The target was the ferric uptake regulation protein FUR from Clostridiaceae.

Target sequence: MNIQLLLRQNGLKITKPRETILAILREADHGMDAEWIREQAVLRGIYINLSTVYRTLDLLEELNILEKFDLGDHRYNYVLKKDHHRHTLTCEICHKSVDMDCPMTKIEELINRETGFSIKEHHLELKGVCRECAQKKERNASSQKKGA

Starting nanobody, numbered sequentially along the chain: EVQLVESGGGLVEAGGSLRLSCVASGLTSSIYSMAWFRQVPGQEREFVSHINWNGGSTYYADSVKGRFTISRDNAKNAMYLQMNELKPDDTAVYYCAAEVLIRRGGFYRYGDVFWGQGTQVTVSS

All structures were computed rather than measured, as was each verdict on whether a substitution strengthened, weakened or maintained binding.

## Candidate 1: positions 33 and 108

The nanobody received S to V at position 33 (CDR1) and Y to H at position 108 (CDR3). S33 had hydrogen-bonded to target Q40, while Y108 had shared a backbone hydrogen bond with target R113 and lain against T115 and G116. Predicted affinity was far lower. No reliable pose emerged, so neither substitution could be singled out.

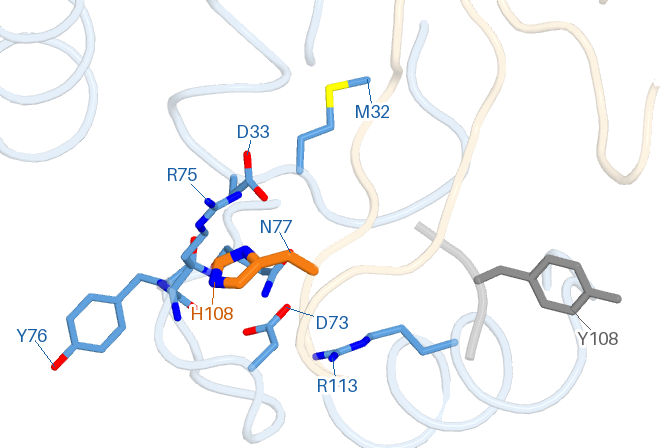
Y to H at position 108, overlaid on the parent's pose near target R75, N77 and R113, with the old side chain gray, the new one orange and target residues blue. Dashes in these pictures mark polar contacts in a single prediction; only those that persist from model to model count as bonds in the text.

## Candidate 2: positions 110 and 113

In CDR3, Y to V at position 110 accompanied V to W at position 113. Y110 had contacted target H30 and W36, with a backbone hydrogen bond to the latter, and V113 had touched target L43. The candidate came out far behind in the prediction and could not be placed with confidence. Valine may have covered W36 poorly, or tryptophan may have crowded L43.

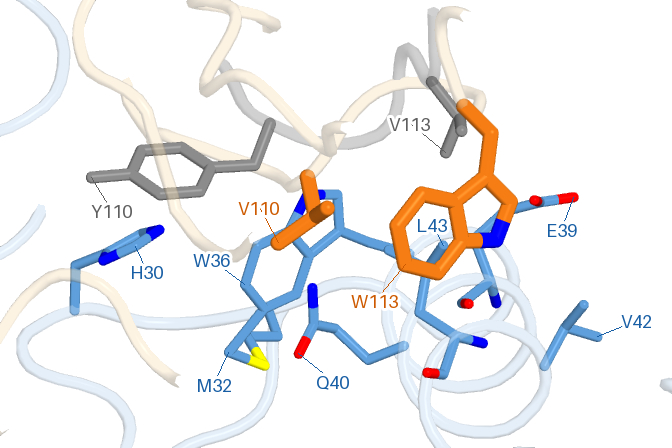
Y to V at position 110 and V to W at position 113, overlaid on the parent's pose near target H30, W36 and L43.

## Candidate 3: positions 32 and 103

Y to W at position 32 (CDR1) was paired with R to L at position 103 (CDR3). Y32 had rested on target W36 and Q40, whereas R103 had only grazed target E114. The pair was predicted to be deleterious. Its binding geometry was uncertain, leaving the cause open.

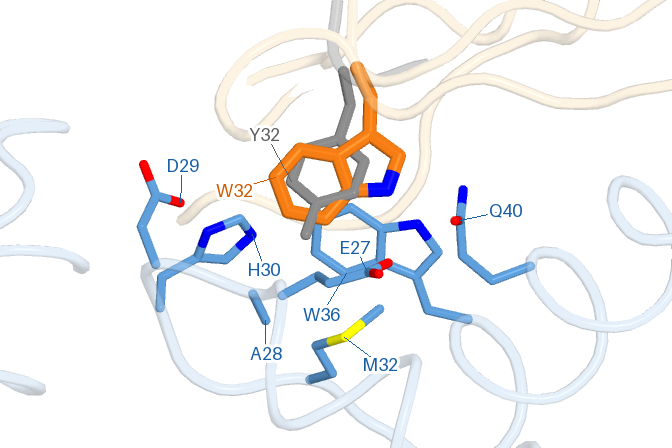
Y to W at position 32, near target H30, W36 and Q40.

## Candidate 4: position 32

Y to R at position 32 replaced, on its own, the ring lying against target W36 and Q40. This was predicted to diminish binding sharply, and no dependable pose was found. A flexible, charged side chain was probably a poor substitute for an aromatic face beside W36.

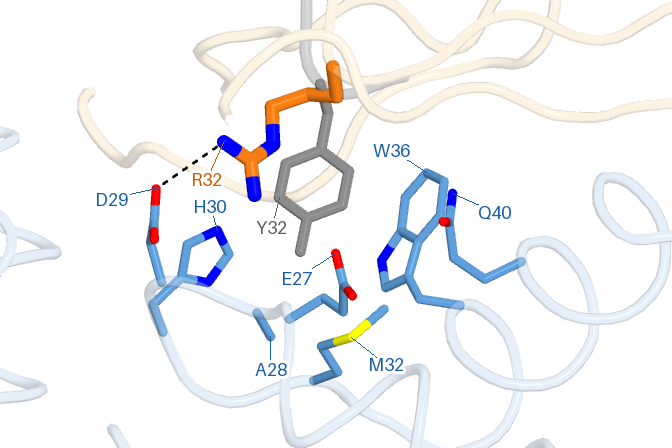
Y to R at position 32, near target H30, W36 and Q40.

## Candidate 5: positions 108 and 110

The substitutions were Y to L at position 108 and Y to M at position 110. Y108 had engaged target R113, T115 and G116, and Y110 target H30 and W36. The modelled interface improved, and this became the parent.

M110 lay along target E35, W36 and E39, while L108 only brushed target W36 and G116. Binder S57 and L101 also gained contacts with target E27 and W36, respectively. Flexible methionine may have followed the helix surface better, though its effect was not isolated.

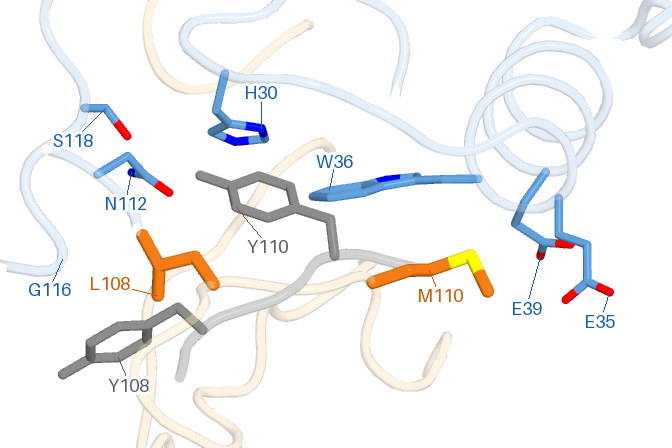
Y to L at position 108 and Y to M at position 110, with target E35, W36, E39 and G116.

## Candidate 6: positions 103 and 107

CDR3 received R to I at position 103 and F to L at position 107. R103 had skimmed target T115 and G116, and F107 had leaned on target L71 and R113. Predicted affinity was lower than the parent's. I103 made no lasting contact, L107 kept only L71, and binder S57 lost its packing against target E27. Leucine perhaps spanned less of the surface than the ring had.

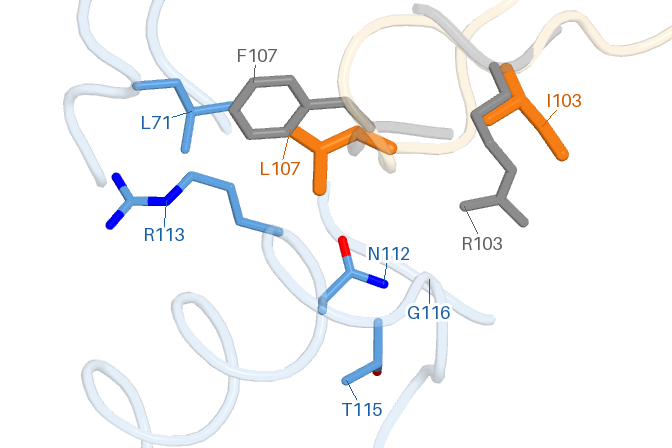
R to I at position 103 and F to L at position 107, with target L71, R113, T115 and G116.

## Candidate 7: positions 33 and 110

S to Y at position 33 came with M to W at position 110. The serine had hydrogen-bonded to target Q40, and the methionine had covered target E35, W36 and E39. The modelled interface deteriorated severely, with no trustworthy pose. Either large ring may have been too bulky against this helix.

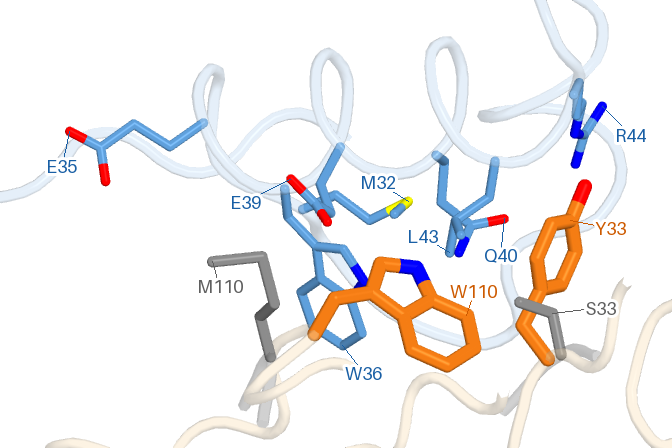
S to Y at position 33 and M to W at position 110, overlaid on the parent's pose near target W36, E39 and Q40.

## Candidate 8: position 101

L to E at position 101 changed a CDR3 residue that had rested against target W36. It was predicted to be beneficial and was carried forward.

E101 itself had no stable target contact. Elsewhere, binder Y32 gained a hydrogen bond to target H30 and binder E99 reached target L43, while binder N54 lost a hydrogen bond to target D29. The benefit may have been indirect, through a shift in how the loops sat.

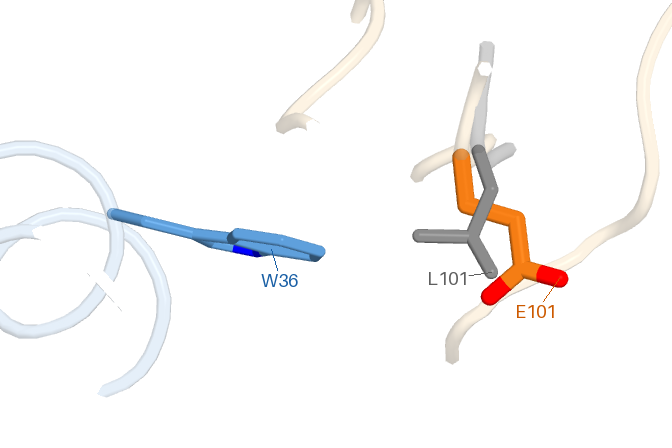
L to E at position 101, with target W36.

## Candidate 9: positions 57 and 107

S to T at position 57 (CDR2) was combined with F to N at position 107. S57 had lightly touched target E27, and F107 had contacted target L71 and R113. The candidate came out behind in the prediction.

T57 remained marginal, and N107 left L71 and only grazed R113. Among other shifts, binder Y32 traded target H30 for M32, and binder E99 approached the like-charged target E39. Lost hydrophobic contact and charge repulsion were both plausible costs.

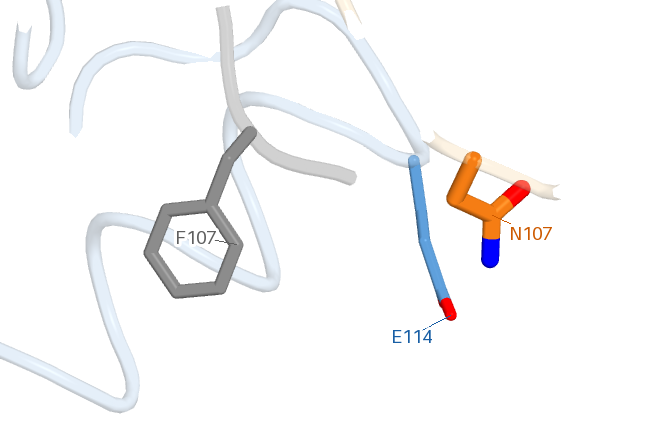
F to N at position 107 near target E114, with the parent overlaid on the new pose.

## Candidate 10: positions 32 and 33

CDR1 received Y to F at position 32 and S to W at position 33. Y32 had hydrogen-bonded to target H30 and contacted H30, W36 and Q40, while S33 had hydrogen-bonded to target Q40. The pair was predicted to be strongly deleterious, and no convincing pose formed. Crowding by tryptophan would fit the earlier results at position 33, but was not tested separately.

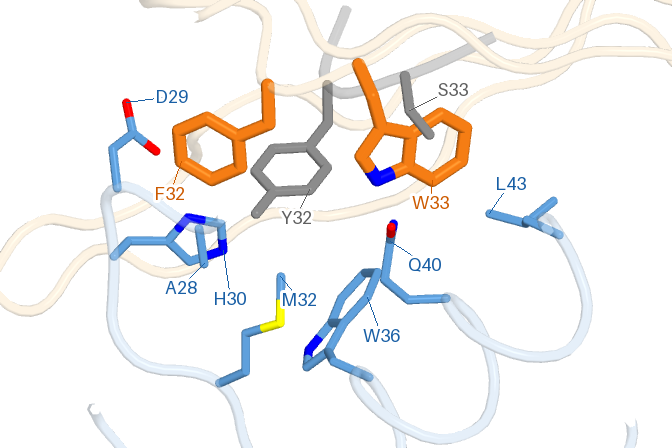
Y to F at position 32 and S to W at position 33, with target H30, W36, Q40 and L43.

## Candidate 11: positions 99 and 108

E to I at position 99 (CDR3) accompanied L to Y at position 108, which restored the starting residue. E99 had hydrogen-bonded to target W36 and Q40 and touched L43, while L108 had contacted target H30 and W36. Predicted affinity was higher, and both substitutions were kept.

I99 fitted against target E39, Q40 and L43, and Y108 retained leucine's partners. Binder E101 now hydrogen-bonded to target H30 and touched W36, while binder Y32 exchanged target H30 for M32 and binder V113 left target L43. Replacing an acid with a hydrophobic side chain between E39 and L43 may have outweighed the lost hydrogen bonds, although Y108 could also have contributed.

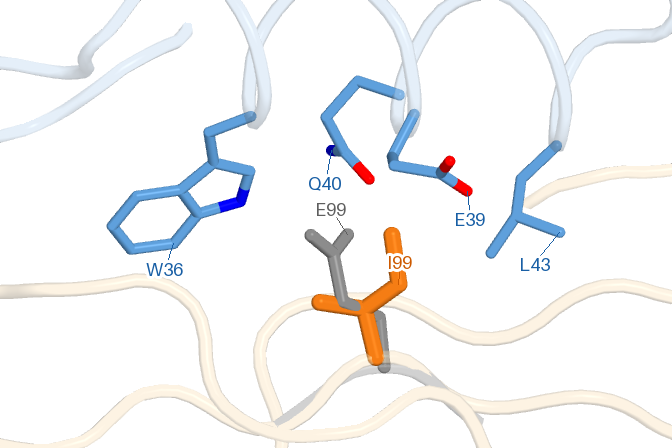
E to I at position 99 near target W36, E39, Q40 and L43, with the parent overlaid on the new pose.

## Candidate 12: position 59

Y to R at position 59 replaced a CDR2 tyrosine that had both packed against and hydrogen-bonded to target E27 and R44. The modelled interface deteriorated. R59 still touched R44 but made neither hydrogen bond, and the neighbouring positive charges probably repelled each other.

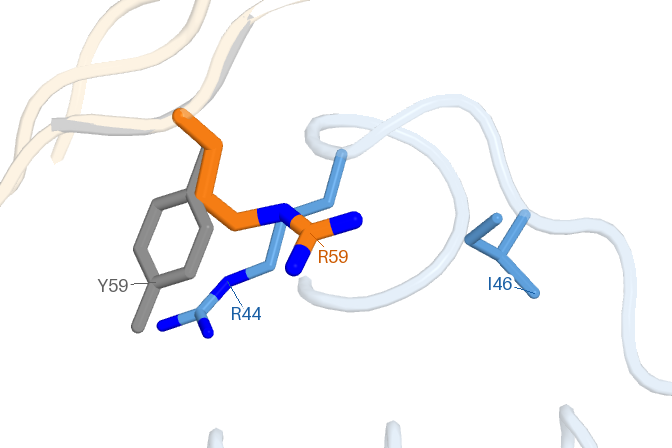
Y to R at position 59 near target R44 and I46, with the parent overlaid on the new pose.

## Candidate 13: positions 52 and 57

CDR2 received N to T at position 52 and S to V at position 57. N52 had hydrogen-bonded to target E27, which S57 had only brushed. The pair was predicted to be about neutral, and the parent was retained. T52 lost the bond and grazed target R44, while V57 settled against E27, so a loss and a gain may have cancelled.

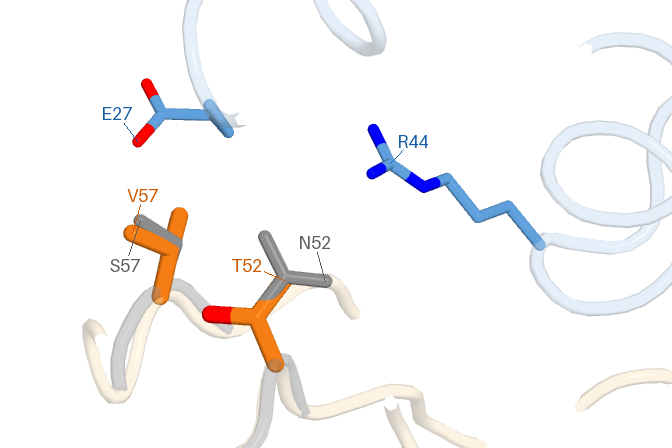
N to T at position 52 and S to V at position 57 near target E27 and R44, with the parent overlaid on the new pose.

## Candidate 14: position 59

Y to L at position 59 put an aliphatic side chain in place of the tyrosine bridging target E27 and R44. It was predicted to diminish binding.

L59 kept only the packing against R44. Binder W53 gained contacts with target E27 and D29, but binder N52, F47 and F107 lost theirs with target E27, L43 and L71, respectively. Since uncharged leucine also fell short, tyrosine's ability to engage both partners probably mattered in itself.

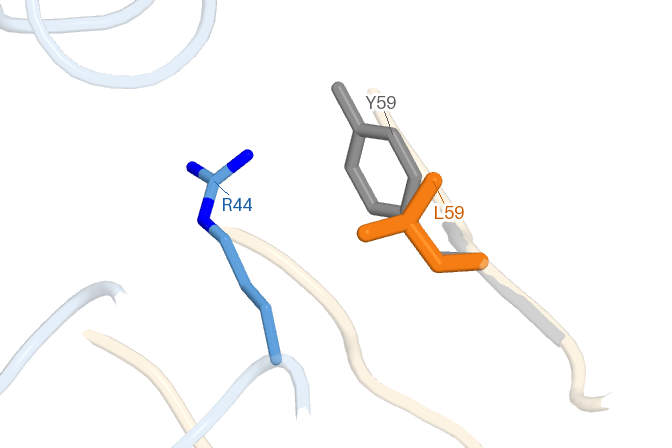
Y to L at position 59 near target R44, with the parent overlaid on the new pose.

## Candidate 15: positions 33 and 107

The substitutions were S to D at position 33 and F to D at position 107. S33 had hydrogen-bonded to target Q40, and F107 had rested on target L71. Predicted affinity was much lower.

D33 made only glancing contact with target Q40, L43 and R44, and D107 lay against target R113 instead of L71. Binder N52 also lost its bond to target E27. The acids apparently replaced neither serine's hydrogen bond nor the ring's hydrophobic contact.

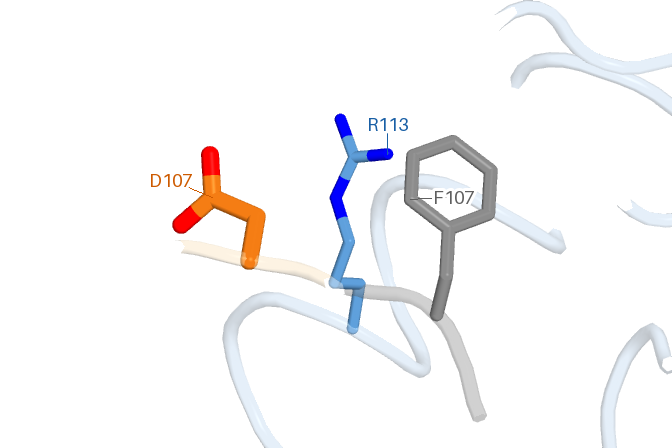
F to D at position 107 near target R113, with the parent overlaid on the new pose.

## Candidate 16: positions 101 and 106

In CDR3, E to L at position 101 was paired with G to D at position 106. E101 had hydrogen-bonded to target H30 and touched W36, while G106 had no consistent partner. This candidate came out far behind in the prediction.

L101 and D106 merely skimmed target H30 and R113, respectively, and binder Y108 lost target H30 and W36. The result agreed with the earlier preference for glutamate over leucine, though removing glycine may also have altered the loop's shape.

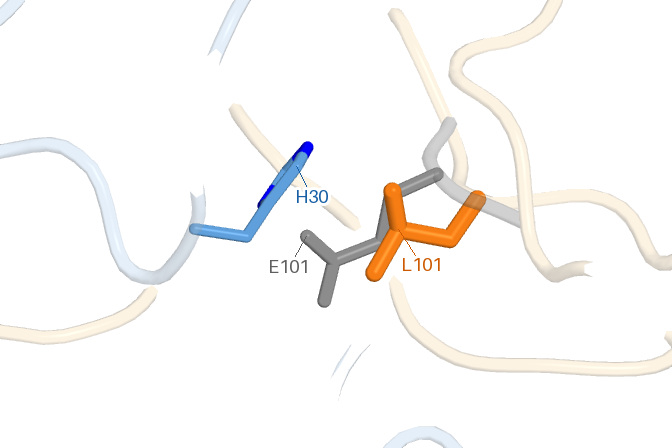
E to L at position 101 near target H30, with the parent overlaid on the new pose.

## Candidate 17: positions 32 and 57

Y to F at position 32 came with S to P at position 57. Y32 had contacted target M32, W36 and Q40, and S57 had just reached target E27. The pair was predicted to boost binding and was adopted.

F32 added target H30 to tyrosine's contacts, and P57 sat against E27. Binder N54 gained a hydrogen bond to target E27's backbone and contact with D29, and binder Y108 a backbone hydrogen bond to target N77. The smaller ring may have fitted more closely, or proline may have steadied CDR2. Phenylalanine's acceptance here also pointed to binder W33 as candidate 10's likelier problem.

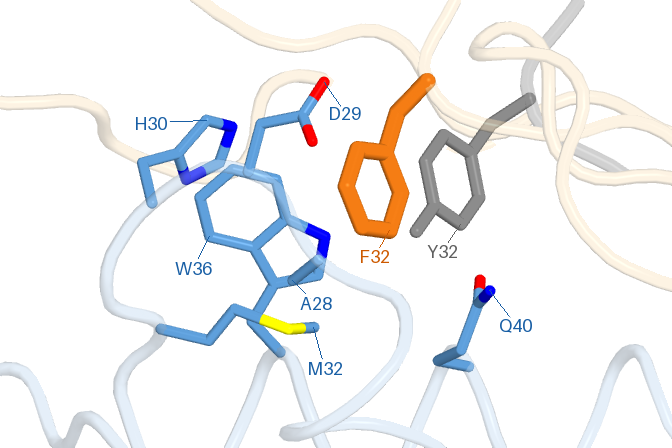
Y to F at position 32, with target H30, M32, W36 and Q40.

## What the predictions favored

Candidate 17 was the best design, with a confidently modelled interface and far higher predicted affinity than the start. It differed from the starting nanobody by F32, P57, I99, E101 and M110.

Final sequence: EVQLVESGGGLVEAGGSLRLSCVASGLTSSIFSMAWFRQVPGQEREFVSHINWNGGPTYYADSVKGRFTISRDNAKNAMYLQMNELKPDDTAVYYCAAIVEIRRGGFYRMGDVFWGQGTQVTVSS

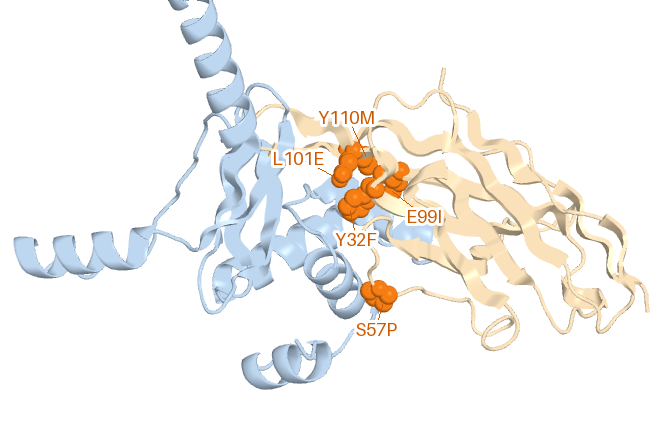
The final complex, with the target pale blue, the binder pale orange and side chains that differ from the start as orange spheres.

The predictions favored largely hydrophobic coverage of the target helix running from E35 to R44. Binder F32, Y108 and M110 surrounded target W36, while binder I99 joined H50 and framework residues F37 and F47 around target L43. Off the helix, binder F107 rested on target L71.

Polar side chains were favored at specific points: small S33 for target Q40, Y59 for target E27 and R44, and E101 for target H30. Binder N52, N54 and P57 completed the patch around target E27.

Single substitutions argued against arginine at binder position 32, arginine or leucine at 59, and leucine at 101. Paired substitutions argued, less conclusively, against larger or charged residues at 33, valine or tryptophan at 110, and removing the aromatic ring at 107.